The starting design is an antibody Fv that sits against helix, strand and loop residues of its target, a STAS/SEC14 domain-containing protein from Comamonadaceae. Nothing here has been assayed: all structures and effects on binding are a model's predictions.

Target sequence: MTASLHFTHGPSFSVVEVTALAFLEDAEPALLEIAQRTRETGTRRLLINLVDVVGTFGPEQHHAIGLMAYRHLSHLEKVASLVPPDKLTRVSEAAARSQGMELRVFTQLMDALDWLVK

Starting design: VH: QVQLQESGPGLVKPSETLSLTCTVSGGSISDRYLAWGWIRQPPGKGLEWIGSIDDSGSTYYNPSLKSRVTISVDTSKNQFSLKMNSMTAADTAVYYCARIRRPEFVIGGYIITGIIDYWGQGTLVTVSS VL: QSALTQPPSVSGAPGQRVAISCTGSSANIGGGQAVHWYQQLPRTAPKLLIYGVRFRPSGVPDRFSGSQSGTSASLVITGLQPEDEADYFCQSRISGTNPVVFGTGTKVTVL

Predicted complex (target, then binder):
Amino acid sequence: MTASLHFTHGPSFSVVEVTALAFLEDAEPALLEIAQRTRETGTRRLLINLVDVVGTFGPEQHHAIGLMAYRHLSHLEKVASLVPPDKLTRVSEAAARSQGMELRVFTQLMDALDWLVK
Amino acid sequence: QVQLQESGPGLVKPSETLSLTCTVSGGSISDRYLAWGWIRQPPGKGLEWIGSIDDSGSTYYNPSLKSRVTISVDTSKNQFSLKMNSMTAADTAVYYCARIRRPEFVIGGYIITGIIDYWGQGTLVTVSS
Amino acid sequence: QSALTQPPSVSGAPGQRVAISCTGSSANIGGGQAVHWYQQLPRTAPKLLIYGVRFRPSGVPDRFSGSQSGTSASLVITGLQPEDEADYFCQSRISGTNPVVFGTGTKVTVL
């Protein structure tokens, strides 16, 4: 059981597409792969596209994911997560931001893009 | 809120030059992630891209119009302009200015760029003697 | 340069589903260039309706959806409403010149 990741690298930011993320145990391996790929490419800003993610997580799981994001992705200048509107909780965002990480969660792609380039 | 407003003459004589200006409010014209474009629509017809200009001054023109079109920017006035030479009756149209998002990225296997997120209200230009 | 081809008109009764095709070539849609859609209400400027194949800007109802496959894209309106009566234009890009290319336009009529 693993998340499927697809990376695209651009001049202003990189994009990772995440699919099949159904369980919390899949989150850290996915973040480790993202961390490795972003270090290899010298990526500074990242969009994580989660609009097709199947799993639903509770507040404690989202808090844990936020701390994992800080642990593995704090080398990045900005991280935007794009989620379906029905999965917006702000908990993972708050957890990562409490550690000083520039991570924000969006339901509108255009808002994520505007934030990433500024 | 970003707004775009066209200004210029509504009537142009055949063989003369059209000159239109678009004033941008609620945002800066000097943004490397944006381009500024002109689009026209003859009455009852479809949309035709004329051209665009980015913050570096690089211009991109419709090849069928390129020989008679010039687009320029005045950053001090937060404006961009269209000049079109040698106007004919076929150039009668509503002219729109527009804001175009430049960043290119891939989502879901598709290359995403060139989104027109704001349009002016349009100005009718009639070419008549 | 070639316009993207759309049907000139489609129609439906309130509550029905209509679909608008947008057909290009390998130089644009078939090369993976995402399609954007614009709604032009009578006597108004176009406004962005769908971008990047399937994304709705804020304020666009979820009865509007987009898809893309091969050399074609599609805009679907479910639960058709009287206020949806408008002209609809698709837009993509031609590779190598970074220009805007529009579809021929489709008038949606609500019966």

Numbering is sequential along each chain, and binder residues are labelled heavy or light. CDR-H3 supplies much of the interface, reaching from target strand residues Thr8 and Glu17 to the helical residues Leu109, Met110, Leu113 and Asp114. Light Tyr51 and light Phe55 also rest on target Leu109, while light Arg54 pairs with target Asp52. Each round is compared with the parent, the best design so far.

What does light p.Phe55Asn do in CDR-L2?

Result: Predicted affinity is essentially unchanged, and the parent stays. Asparagine lies against target Leu109 as phenylalanine does, which suggests that this contact does not require an aromatic ring.

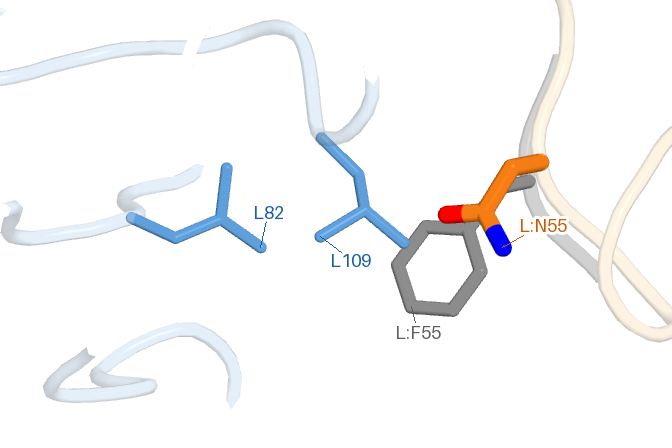
Light p.Phe55Asn is shown with the old side chain in gray, the new one in orange, and target Leu82 and Leu109 in blue. Only one of the repeated predictions is pictured each time, with dashes for its possible hydrogen bonds; a bond that most other predictions lack is treated as absent in the text.

How does heavy p.Val106Asn fare in CDR-H3?

Result: Predicted affinity holds steady, so valine remains. Both side chains touch target Thr8, a strand residue that seems to accept either a nonpolar or a polar neighbour.

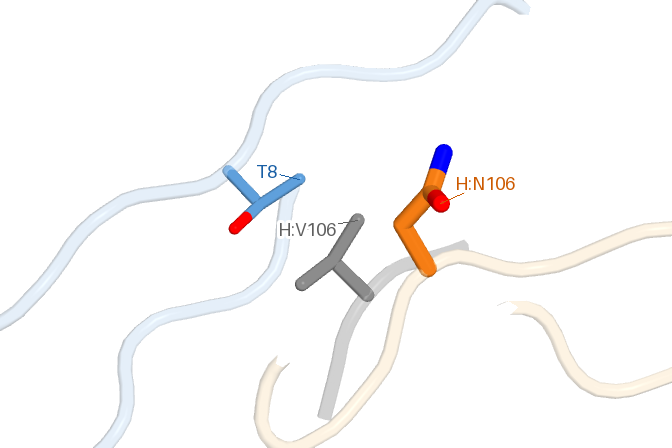
Heavy p.Val106Asn appears beside target Thr8.

What happens with heavy p.Gly108Arg?

Result: There is no appreciable change in predicted affinity, and the mutation is dropped. Arginine keeps glycine's backbone hydrogen bond to target Glu17. It adds salt bridges to target Glu17 and Asp52, packing against the latter, and a hydrogen bond to target Thr19. The cost of stripping water from these groups and ordering a long side chain may cancel their benefit.

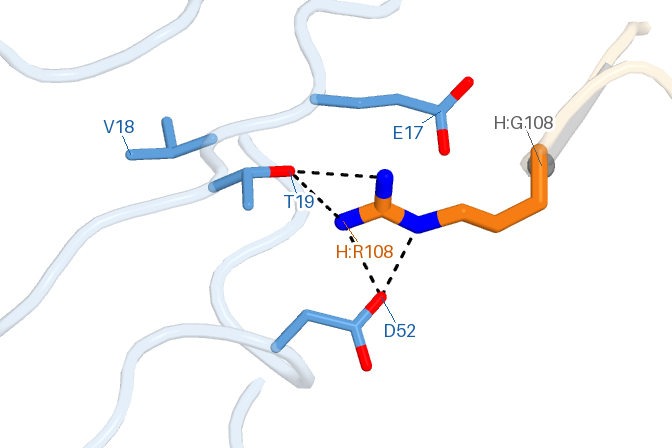
Heavy p.Gly108Arg is drawn with target Glu17, Val18, Thr19 and Asp52.

What is the effect of light p.Tyr51Lys, in the framework?

Result: Predicted affinity decreases sharply, and the parent stays. Tyrosine covers target Leu109 and Met110 and hydrogen bonds to the latter's backbone. With lysine, the binder cannot be placed reliably. A flexible, charged chain is probably a poor substitute for a broad ring on this nonpolar surface.

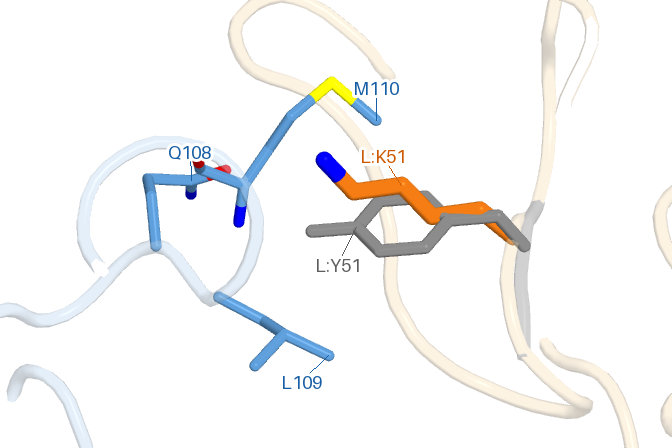
Light p.Tyr51Lys is laid onto the parent's pose near target Gln108, Leu109 and Met110.

What does light p.Tyr51Asp do at the same position?

Result: Again the decrease in predicted affinity is large, and tyrosine is retained. No dependable pose emerges. Aspartate is likely too short and polar to reproduce the packing on target Leu109 and Met110. Since both charges fare badly, the shared problem may be losing the ring and its hydroxyl, or burying a charge.

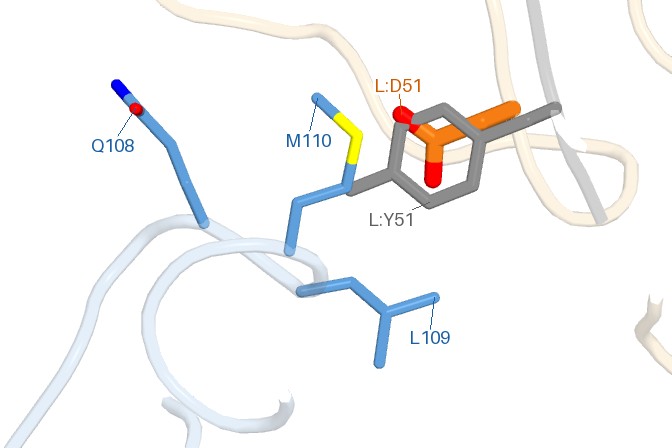
Light p.Tyr51Asp is shown with target Gln108, Leu109 and Met110.

How does the design respond to heavy p.Arg101Thr in CDR-H3?

Result: Predicted affinity decreases steeply, so the parent is kept. Arginine lies along target Met110 and forms a salt bridge with target Asp114. The threonine variant's placement is uncertain, but a short, neutral side chain cannot supply that charge pair, a plausible reason for the loss.

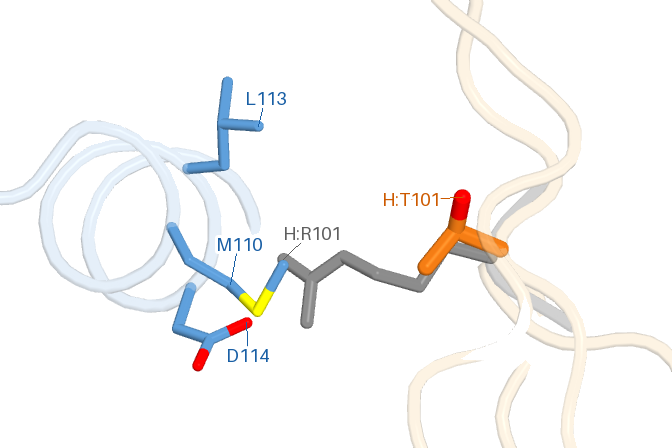
Heavy p.Arg101Thr is overlaid on the parent's pose beside target Met110, Leu113 and Asp114.

What follows from heavy p.Val106Gly?

Result: Predicted affinity stays about level, and the parent is unchanged. Where valine rests on target Thr8, glycine only grazes target Thr8, Val15 and Glu17. The valine side chain apparently contributes little.

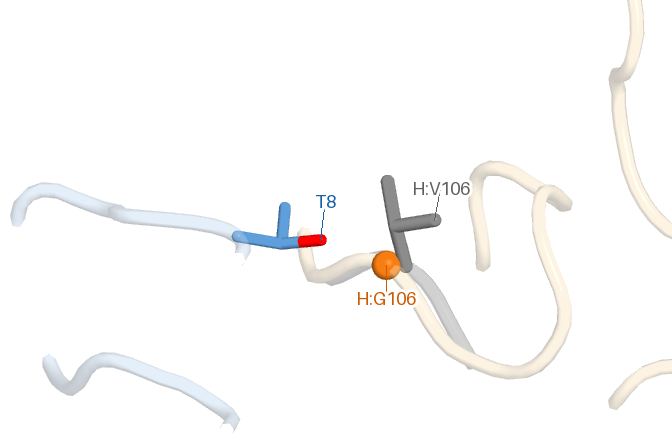
Heavy p.Val106Gly is pictured next to target Thr8.

How does heavy p.Arg101Ile compare with the parent?

Result: Predicted affinity decreases, and arginine stays. Isoleucine loses the salt bridge to target Asp114 and makes only glancing contact with target Met110 and Leu113. The penalty is smaller than with threonine, perhaps because isoleucine better suits these nonpolar neighbours, but hydrophobicity alone does not seem to replace reach and charge.

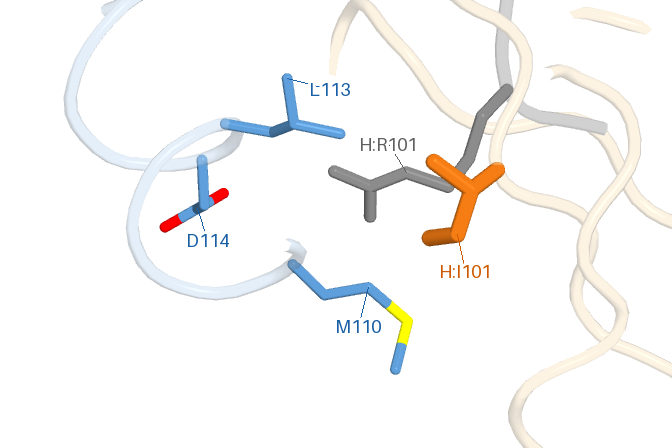
Heavy p.Arg101Ile appears with target Met110, Leu113 and Asp114.

What happens with light p.Phe55Tyr?

Result: Predicted affinity increases, and this variant becomes the parent. The ring still rests on target Leu109, and the added hydroxyl allows a hydrogen bond to target strand residue Asn49. Gaining a polar partner without giving up packing probably explains the benefit. Other shifts may contribute: heavy Arg101 now hydrogen bonds to the backbone of target Met110, heavy Phe105 reaches target Val117, and heavy Ile107 meets target Val15.

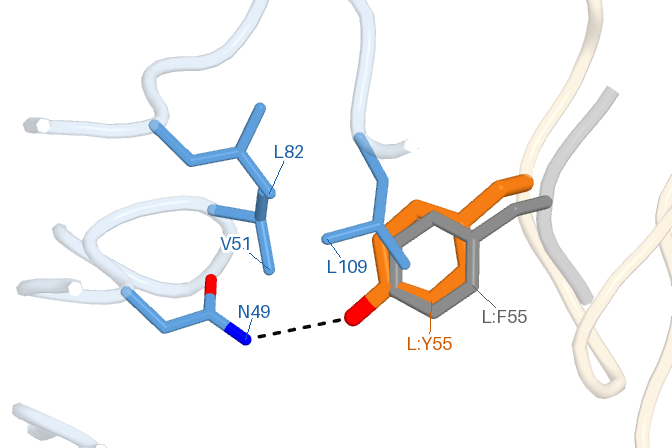
Light p.Phe55Tyr is drawn among target Asn49, Val51, Leu82 and Leu109.

What does heavy p.Val106Arg do on this parent?

Result: The round brings an increase in predicted affinity, and the mutation is carried forward. Arginine touches target Thr8 as valine does, while heavy Ile107 loses contact with target Val15. These contacts do not explain why arginine helps when asparagine and glycine make no difference on the earlier parent.

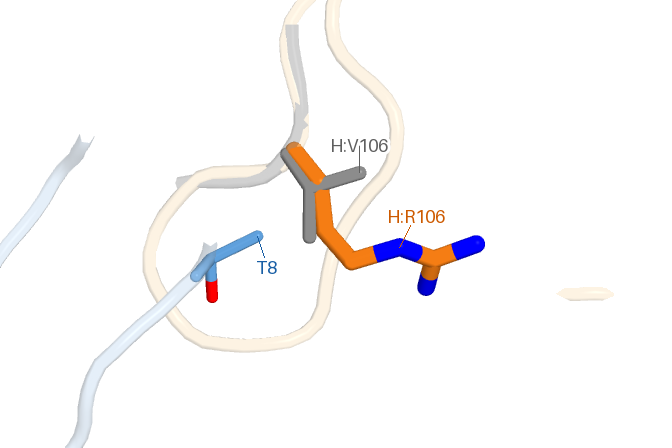
Heavy p.Val106Arg is shown beside target Thr8.

What is the combined effect of heavy p.Asp117Glu + light p.Tyr55Asp + light p.Arg56Gln?

Result: Predicted affinity decreases greatly, and none of the mutations is kept. In the parent, heavy Asp117 only brushes target Met110, light Tyr55 engages target Asn49 and Leu109, and light Arg56 makes a backbone hydrogen bond to target Gln108. The variant has no trustworthy pose. Replacing the tyrosine ring with a charge is a reasonable suspect, but this round cannot separate the mutations.

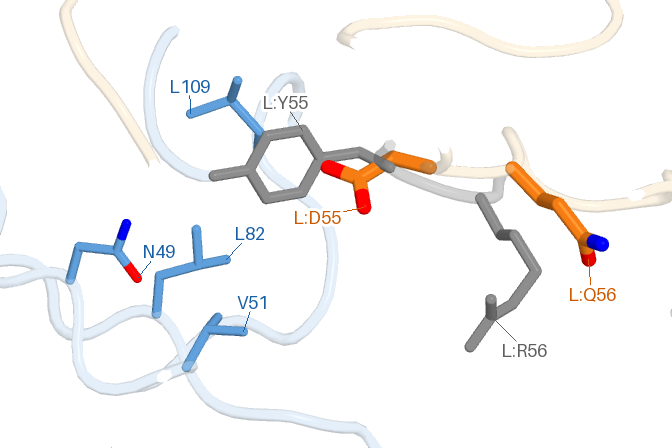
Light p.Tyr55Asp + light p.Arg56Gln are shown with target Asn49, Val51, Leu82 and Leu109.

How does light p.Tyr55Arg fare?

Result: A large decrease in predicted affinity leaves the parent in place. The complex is too uncertain to show whether anything replaces tyrosine's contacts with target Asn49 and Leu109. Since phenylalanine, asparagine and tyrosine are all accommodated, this partly nonpolar site appears to prefer an uncharged side chain.

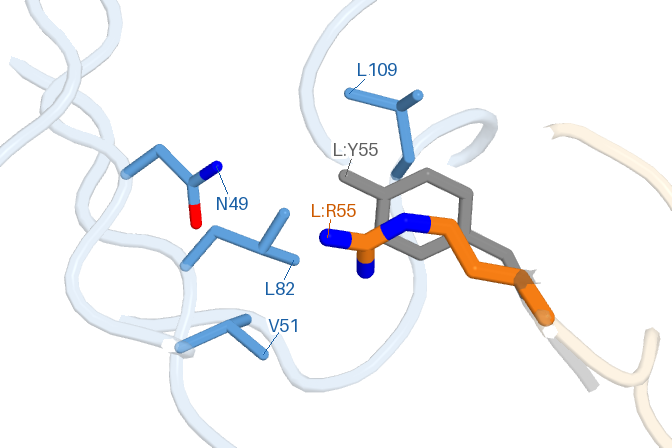
Light p.Tyr55Arg appears among target Asn49, Val51, Leu82 and Leu109.

What comes of heavy p.Pro103Phe in CDR-H3?

Result: Predicted affinity is about the same, so the parent keeps proline. Proline has no consistent contact with the target, whereas phenylalanine reaches target Ser12, Phe13 and Val117. Heavy Ile107 regains target Val15, and light Ser58 makes a backbone hydrogen bond to target Gln108. However, heavy Phe105 loses target Phe13, so the new ring may partly be trading one contact for another.

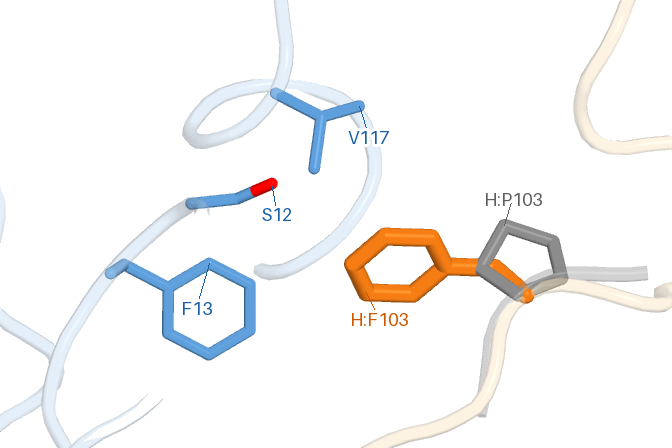
Heavy p.Pro103Phe is pictured with target Ser12, Phe13 and Val117.

What is the combined effect of heavy p.Pro103Phe + heavy p.Ile107Leu + heavy p.Thr113Pro?

Result: Predicted affinity increases, and the whole set passes into the parent. Unlike proline, heavy Phe103 nestles against target Phe13, Met110, Leu113 and Val117, a nonpolar patch suited to an aromatic ring. Heavy Leu107 keeps isoleucine's contact with target Leu109 but exchanges target Leu113 for Glu17. Heavy position 113 makes no lasting target contact before or after, though proline could stiffen the loop.

Elsewhere, heavy Tyr33 gains packing and a hydrogen bond with target Ser12. The backbone hydrogen bond to target Gln108 passes from light Arg56 to light Ser58, and light Tyr51 loses one to the backbone of target Leu109. Because the phenylalanine alone is neutral, the gain seems to need at least one companion mutation, but none can be credited individually.

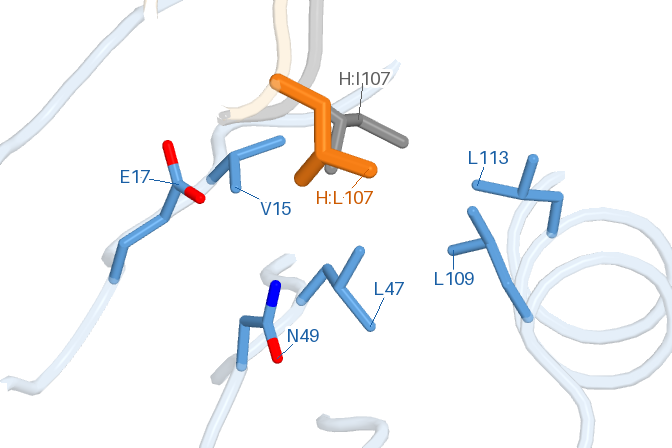
Heavy p.Ile107Leu is drawn with target Val15, Glu17, Leu47, Asn49, Leu109 and Leu113.

What does heavy p.Arg101Lys do?

Result: Predicted affinity hardly moves, and arginine is retained. Lysine preserves both the packing against target Met110 and the salt bridge to target Asp114. Set beside threonine and isoleucine, this suggests that the position needs a long, positively charged side chain.

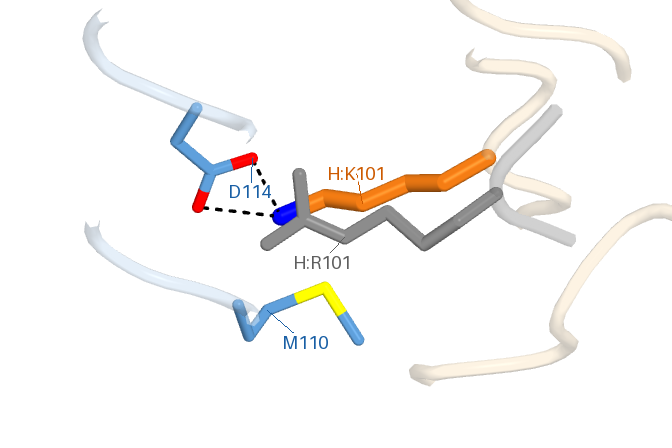
Heavy p.Arg101Lys is shown next to target Met110 and Asp114.

How does the design respond to heavy p.Glu104Asp?

Result: Predicted affinity decreases sharply, and the parent stands. Either acid touches target loop residue Pro11. With aspartate, however, heavy Phe103 and heavy Ile115 lose their packing on target Met110, while heavy Asp117 comes into contact with it. Shortening the side chain may shift CDR-H3 and weaken its nonpolar cover of the helix, although the local contact does not explain so large a loss.

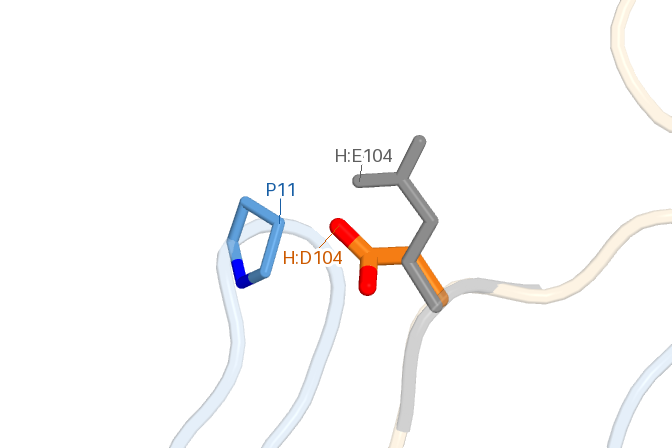
Heavy p.Glu104Asp appears beside target Pro11.

Which design comes out best overall?

It carries heavy p.Pro103Phe + heavy p.Val106Arg + heavy p.Ile107Leu + heavy p.Thr113Pro + light p.Phe55Tyr. Its predicted affinity is far higher than that of the starting design, and its interface is modelled with confidence.

Final design: VH: QVQLQESGPGLVKPSETLSLTCTVSGGSISDRYLAWGWIRQPPGKGLEWIGSIDDSGSTYYNPSLKSRVTISVDTSKNQFSLKMNSMTAADTAVYYCARIRRFEFRLGGYIIPGIIDYWGQGTLVTVSS VL: QSALTQPPSVSGAPGQRVAISCTGSSANIGGGQAVHWYQQLPRTAPKLLIYGVRYRPSGVPDRFSGSQSGTSASLVITGLQPEDEADYFCQSRISGTNPVVFGTGTKVTVL

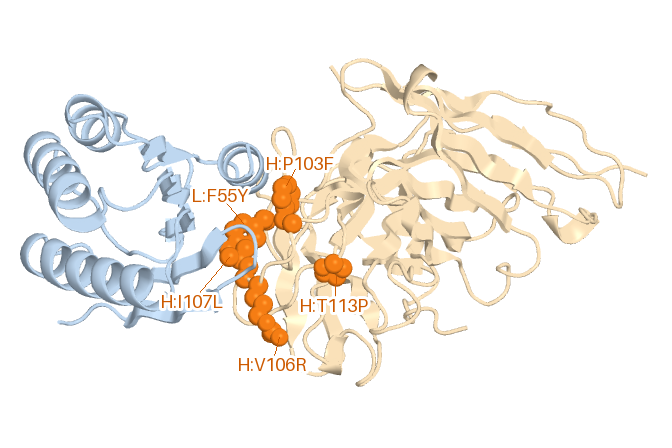
The whole final complex is shown with the target in pale blue, the binder in pale orange, and side chains that differ from the start as orange spheres.

What does this target want from a binder?

The predictions favor aromatic and aliphatic cover over target Phe13, Leu109, Met110, Leu113 and Val117. Here it comes from heavy Tyr33, Phe103, Phe105, Leu107 and Ile115, together with light Tyr51 and Tyr55. Tyrosine suits both light positions, where it combines packing with a hydrogen bond. Heavy Phe103, Leu107 and Pro113 are supported only as a set.

Among charged residues, the predictions favor arginine or lysine at heavy 101 to meet target Asp114, glutamate at heavy 104, and, for unclear reasons, arginine at heavy 106. They argue against a charge at light 51 or 55, a shorter neutral residue at heavy 101, and aspartate at heavy 104. Extra contacts alone, such as those made by arginine at heavy 108, do not guarantee higher predicted affinity.